# Sequence changes in a minibinder against TonB

The target is the energy transducer TonB from Kaistella.

Target sequence: MFAQVNDNGDQLNEVVETADKIPEFPGGIYEYQNQFVKAFRYEKFEGKGKLRTTVIFILEKDGSITDVKALGGSQLLNDESIRAVKKIKTKWIPAEINGEKVRFRLRFPFSTEIDQPIHIPLTL

Starting minibinder sequence: MSKSESARVLRFEQEVEDEDGEKHRLTSYHIRRYDENGKEYIDPIFKIDDEIYYIPPEERVYVDENGYLVLEVRDKNGNKKRLRFRLR

This is the structural model for those sequences.
């Protein structure tokens, strides 16, 4: 015996990862990063080397964020990353498919290098 | 010997597409630095593939009316560049 799963009228609430019009942060993705960096409290990570995580959240049709997660990092880094994202109050411009606003999953991998030598030229 | 820069860096990577449809890796470095008076500032540096780009003080990183990410930057030789990418 196997269960049948009927596809009904809930397709408009699906969370997508591709769209005709991708989500936009006011001022662009660099402005999102800038606000995230300003919110991120780096003192707890001093002396801990290079750390990495991925922040994941859902952009709702109204431009708000929900279901914020961080995966791949330590609990300390994940918790701080989630806190920092939640501090950003600017609403996104939502994604669209065929002119209709849709829920969209975003993934933002990033790393921290606190009090570490940097292997790129910092000045000309 | 210039001082070694122990810096506080958050690094973001994303795939972008230029005007010809070619894909590139854009790395954005947000570096917390301190001036001679101890005042903190954020110093942005971009890496596109293997090339490093710096933002002058009156820099513009913005999204234009057509949705393109625009970078008004300088390369390692100090030459001004205007780069445009579509976010994907």
């Amino acid at each position: 015996m196997f269960a049948q799963v009927n596809d009904n009228g809930d397709q408009l609430n699906e969370v997508v990862e591709t769209a005709d019009k991708i989500p936009e942060f006011p001022g662009g993705i660099y402005e999102y990063q800038n606000q995230f960096v300003k919110a991120f409290r780096y003192e707890k990570f001093e002396g801990k080397g290079k750390l990495r995580t991925t922040v994941i959240f859902i952009l709702e049709k109204d431009g708000s964020i929900t279901d914020v997660k961080a995966l791949g990092g330590s609990q300390l880094l994940n918790d701080e990353s989630i806190r920092a994202v939640k501090k950003i109050k600017t609403k996104w411009i939502p994604a669209e498919i065929n002119g209709e606003k849709v829920r969209f999953r975003l993934r933002f991998p990033f790393s921290t290098e606190i009090d570490q030598p940097i292997h790129i030229p910092l000045t000309l | 010997m210039s001082k070694s820069e122990s810096a506080r860096v958050l690094r973001f990577e994303q795939e972008v597409e230029d005007e010809d449809g070619e894909k590139h890796r854009l790395t954005s470095y947000h570096i917390r630095r301190y001036d001679e008076n101890g005042k903190e500032y954020i110093d942005p540096i971009f890496k596109i593939d293997d090339e490093i780009y710096y933002i002058p003080p009156e820099e513009r990183v913005y999204v234009d009316e057509n949705g393109y990410l625009v970078l008004e930057v300088r390369d390692k030789n100090g030459n001004k560049k205007r780069l445009r990418f579509r976010l994907r």

Every structure and binding outcome here is computed, and none has been measured.

## 1. Leucine in place of Ile52

With leucine in place of binder Ile52, predicted affinity comes out about even with the starting design, which is retained. Ile52, in strand 4, rests against target Ile120, whereas leucine finds no lasting partner. Binder Tyr54 also loses its hydrogen bond to the backbone of target Pro121, so neither contact seems essential.

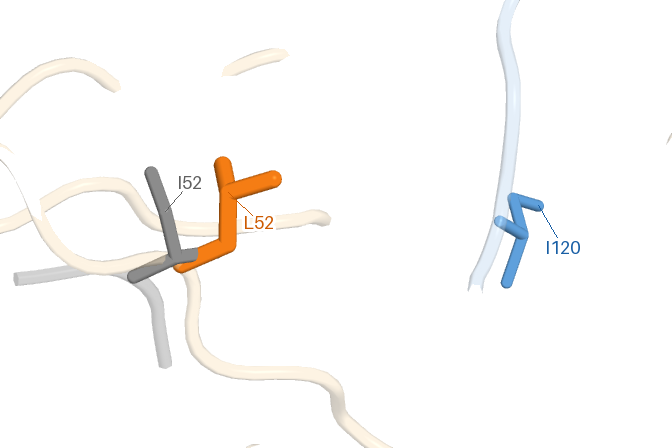
Leucine in place of binder Ile52 near target Ile120, with the old side chain gray, the new one orange and the target blue. These views use one predicted model apiece and draw its polar contacts as dashes; the description keeps to bonds found in a majority of the models.

## 2. Phenylalanine in place of Tyr54

This mutant has phenylalanine in place of binder Tyr54, and its predicted binding is weaker than that of the starting design. The tyrosine lies against target Pro121, Thr123 and Leu124 and hydrogen-bonds to the Pro121 backbone. Its hydroxyl may matter, but the mutant cannot be placed reliably on the target, so the cause is uncertain.

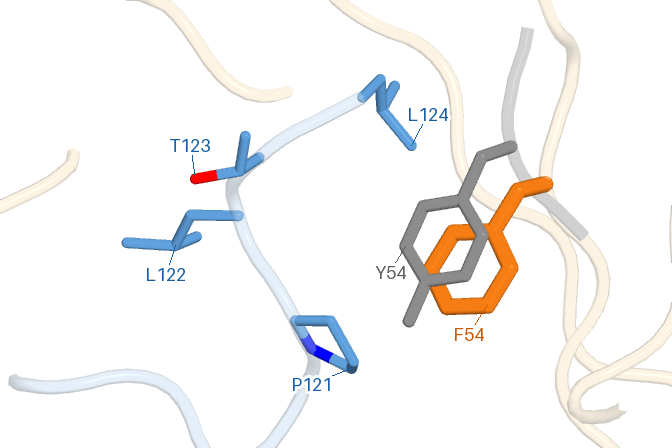
Phenylalanine in place of binder Tyr54, with target Pro121 through Leu124.

## 3. Methionine in place of Leu69

In the prediction, methionine in place of binder Leu69 appears to boost binding, and the change is kept. Neither side chain holds a steady contact with the target from this strand 6 position, so the contacts do not explain the gain.

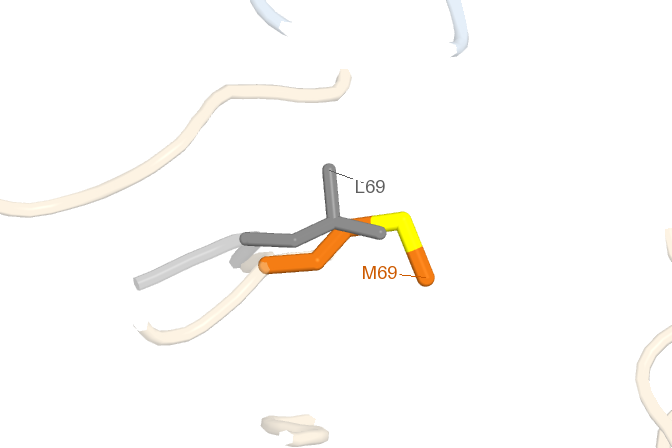
Methionine in place of binder Leu69, with no target residue near enough to draw.

## 4. Lysine in place of Asp75

With lysine in place of binder Asp75, modelled binding drops below the best design so far. Aspartate only grazes target Leu124, and lysine makes no stable contact. The charge reversal may act indirectly, since binder Tyr54 stops packing against target Pro121 and Leu124.

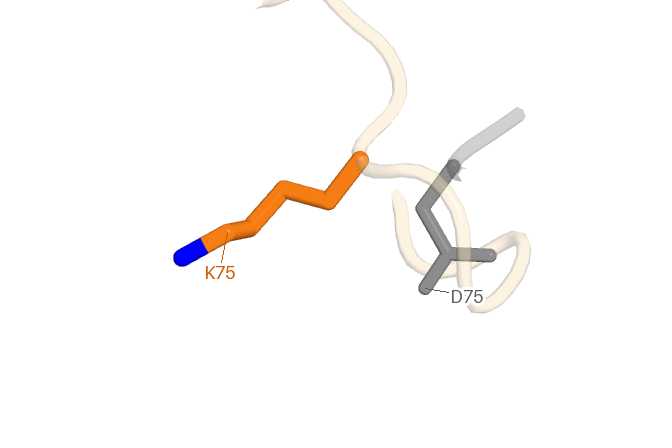
Lysine in place of binder Asp75, with no target residue within drawing range.

## 5. Phenylalanine in place of His30

With phenylalanine in place of binder His30, the complex shows improved predicted binding, and the change carries forward. Both rings reach from strand 2 to Tyr30, Gln33, Asn34 and Val37 on a target helix. Histidine's hydrogen bond to target Gln33 disappears, suggesting that a larger, less polar ring is worth more here than that bond.

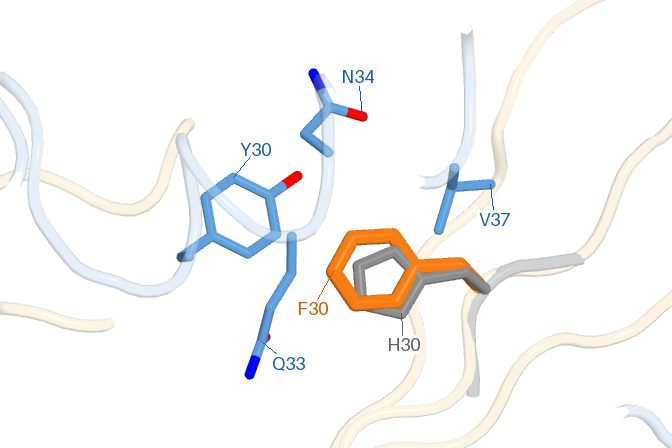
Phenylalanine in place of binder His30, with target Tyr30, Gln33, Asn34 and Val37.

## 6. Lysine in place of Arg32

The predicted affinity with lysine in place of binder Arg32 comes out ahead, making this the best design so far. Lysine preserves arginine's hydrogen bonds to the target backbone at Val37 and Phe40 and its packing against target Tyr42, while adding packing against Val37. That closer nonpolar fit may outweigh losses elsewhere, including the salt bridge from binder Arg8 to target Glu46.

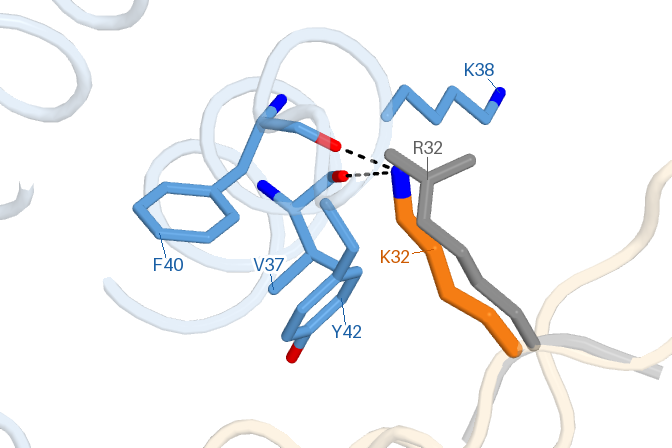
Lysine in place of binder Arg32, with target Val37, Lys38, Phe40 and Tyr42.

## 7. Arginine in place of Ile42

This mutant carries arginine in place of binder Ile42, and its computed binding is far weaker than that of the best design so far. Both side chains reach from strand 3 to target Val37 and Lys38. A plausible cause is the new positive charge beside that lysine and nonpolar valine. Binder Ile55 also loses contact with target Tyr30.

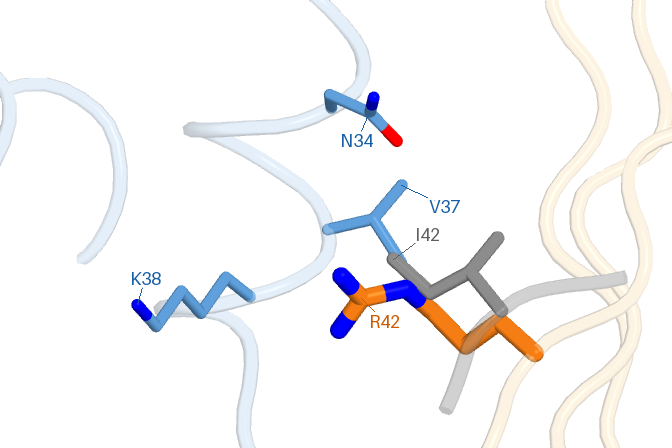
Arginine in place of binder Ile42, with target Asn34, Val37 and Lys38.

## 8. Tryptophan in place of Val9

Tryptophan in place of binder Val9 appears to compromise predicted binding. Valine, in strand 1, pairs backbone to backbone with target Glu113. Tryptophan adds packing against target Thr112, Glu113 and Ile118 but loses that bond, suggesting that its bulk disturbs the pairing of the strands.

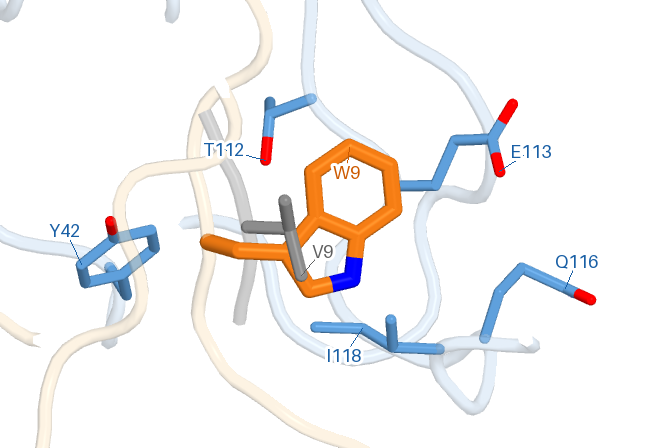
Tryptophan in place of binder Val9, with target Thr112, Glu113, Ile118 and nearby residues.

## 9. Asparagine in place of Gln14

With asparagine in place of binder Gln14, modelled binding holds steady, and glutamine stays. Either amide hydrogen-bonds from strand 1 to target Gln33, so the shorter side chain apparently reaches far enough.

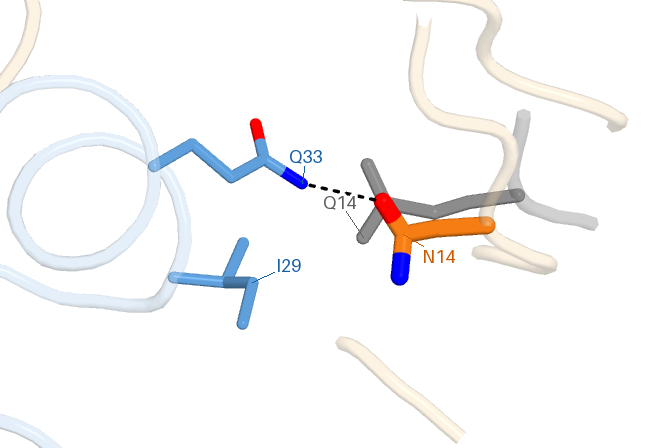
Asparagine in place of binder Gln14, with target Ile29 and Gln33.

## 10. Serine in place of Lys32

With serine in place of binder Lys32, the complex shows severely impaired predicted binding. Serine hydrogen-bonds to target Tyr42, but gives up lysine's packing against target Val37 and Tyr42 and its bonds to the target backbone. It is probably too small to fill this space. The salt bridge from binder Arg8 to target Asp115 also breaks, although one to target Glu46 returns.

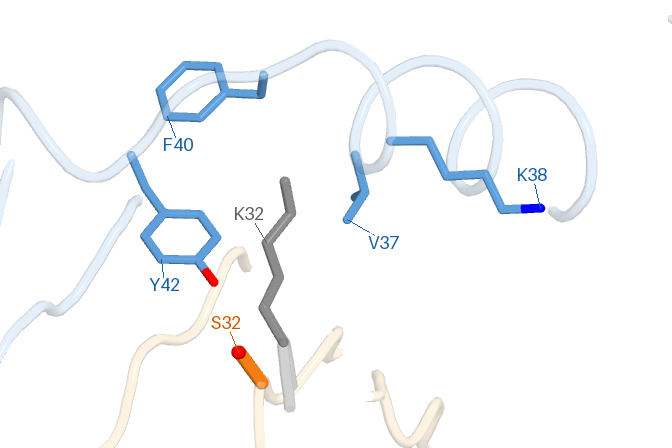
Serine in place of binder Lys32, with target Val37, Lys38, Phe40 and Tyr42.

## 11. Leucine in place of Ala7

Predicted affinity with leucine in place of binder Ala7 comes out about level with the best design so far, so alanine remains. Both residues pair with the backbone of target Asp115 and touch target Ile118. The extra bulk seems to add little at this point in strand 1.

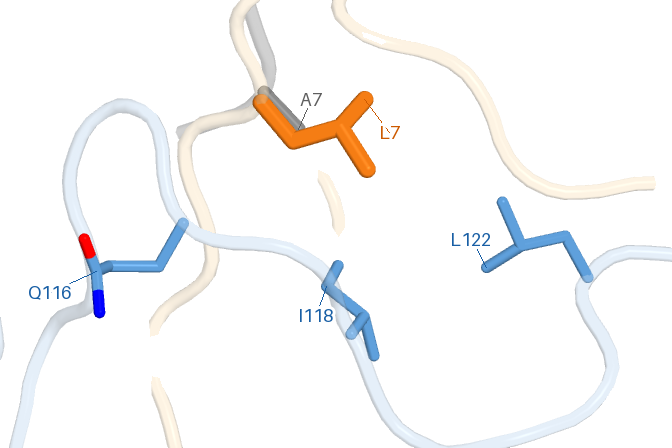
Leucine in place of binder Ala7, with target Gln116, Ile118 and Leu122.

## 12. Histidine in place of Arg8

This mutant has histidine in place of binder Arg8, and its expected binding is weaker than that of the best design so far. Histidine keeps arginine's contact with target Tyr42 and adds target Glu46 and Ile114. Shorter and mostly uncharged, it lacks the salt bridge to target Asp115. That bridge may anchor the strand, since neighbouring binder Ala7 also loses its hold on target Asp115 and Ile118.

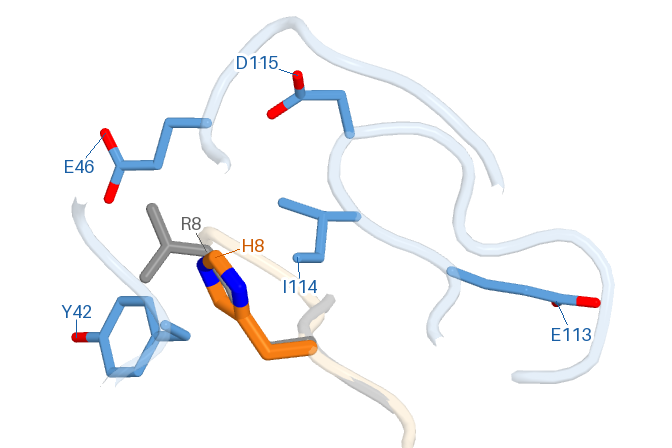
Histidine in place of binder Arg8, with target Tyr42, Glu46 and Glu113 through Asp115.

## 13. Glutamine in place of Glu40

In the prediction, glutamine in place of binder Glu40 appears neutral, and the change is not kept. Either side chain merely brushes target Lys38 from strand 3, which may be why removing the charge matters little.

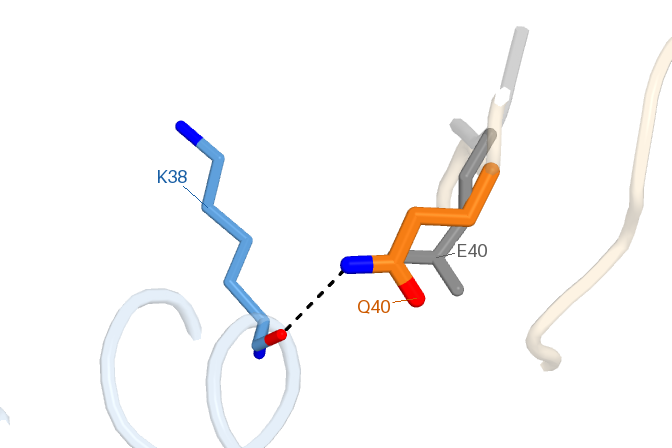
Glutamine in place of binder Glu40, with target Lys38.

## 14. Isoleucine in place of Met69

With isoleucine in place of binder Met69, modelled binding falls. Both make only glancing contact with target Ile29, leaving the difference unexplained. Methionine outperforms both leucine and isoleucine, so a flexible, unbranched chain may fit better here.

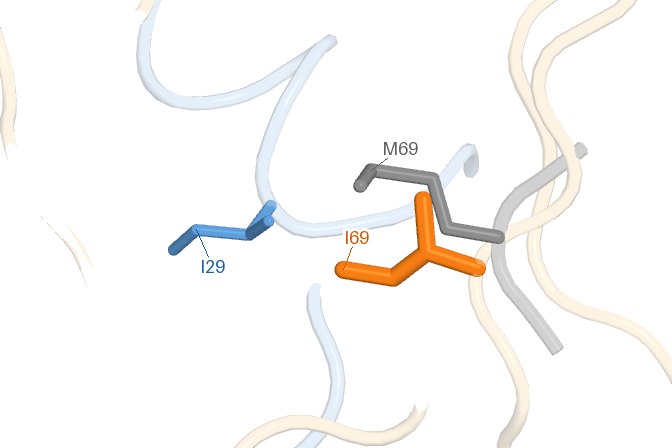
Isoleucine in place of binder Met69, with target Ile29.

## 15. Isoleucine in place of Lys32

Predicted affinity with isoleucine in place of binder Lys32 comes out ahead of the best design so far, and the change is kept. Of lysine's contacts, only the packing against target Tyr42 remains. Given the serine result, nonpolar bulk there seems more important than hydrogen bonds to the target backbone.

Shifts along strand 1 may contribute too. Binder Ala7 gains a backbone bond with target Gln116, and binder Arg8 regains its salt bridge to target Glu46, while binder Leu10 and Gln14 release target Phe36 and Gln33, respectively.

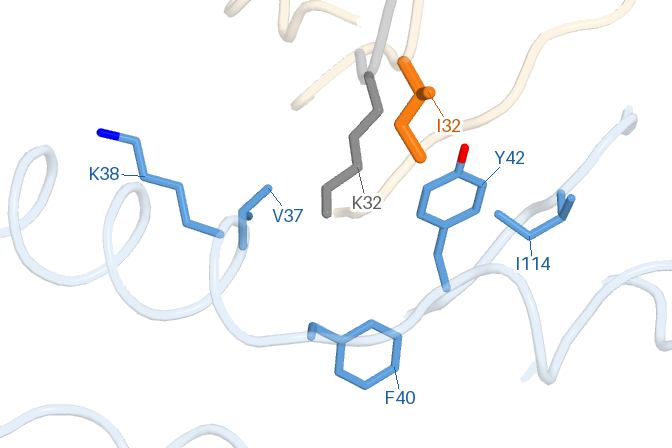
Isoleucine in place of binder Lys32, with target Val37, Lys38, Phe40, Tyr42 and Ile114.

## 16. Lysine in place of Glu40

With lysine in place of binder Glu40, the complex shows greatly impaired predicted binding. In the best design so far, this glutamate packs against and hydrogen-bonds to target Tyr42, despite the like charge of nearby target Glu43. Lysine instead bonds to the target backbone at Lys38 and Phe40. The penalty may reflect leaving Tyr42, bringing positive charge beside Lys38, or losing the bridge from binder Arg8 to target Glu46.

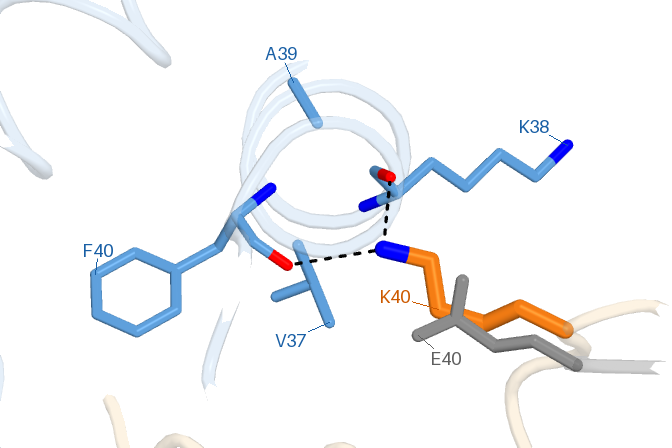
Lysine in place of binder Glu40, with the old binder overlaid on the new pose and target Val37 through Phe40 drawn.

## The final design

The best design overall comes from mutant 15 and differs from the start by Phe30, Ile32 and Met69. Its predicted binding is far better than the starting design's, and its interface is modelled with confidence.

Final sequence: MSKSESARVLRFEQEVEDEDGEKHRLTSYFIIRYDENGKEYIDPIFKIDDEIYYIPPEERVYVDENGYMVLEVRDKNGNKKRLRFRLR

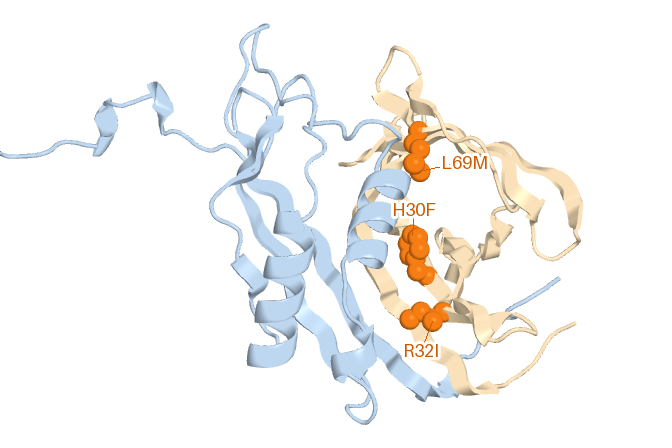
The final complex, with the target pale blue, the binder pale orange and side chains that differ from the start as orange spheres.

## What this target wants from a binder

The predictions favor a binder strand 1 whose backbone pairs with the target between Pro109 and Ile118. Along it, they favor a compact residue at position 9 and arginine at 8 to meet target Glu46 and Asp115. Binder Leu10 and Phe12, never varied, cover nonpolar target residues including Val37 and Phe110.

Against the target's helical face, they favor nonpolar binder side chains: phenylalanine at 30, isoleucine at 32 beside target Tyr42, and isoleucine at 42 beside target Val37. Methionine is preferred at 69, where it ends up against target Gly28 through Tyr30, and tyrosine at 54, against the target's tail.

The changes most strongly disfavored are a positive charge at binder position 40 or 42 and serine at 32. The predictions also argue against histidine at 8, tryptophan at 9, phenylalanine at 54, isoleucine at 69 and lysine at 75.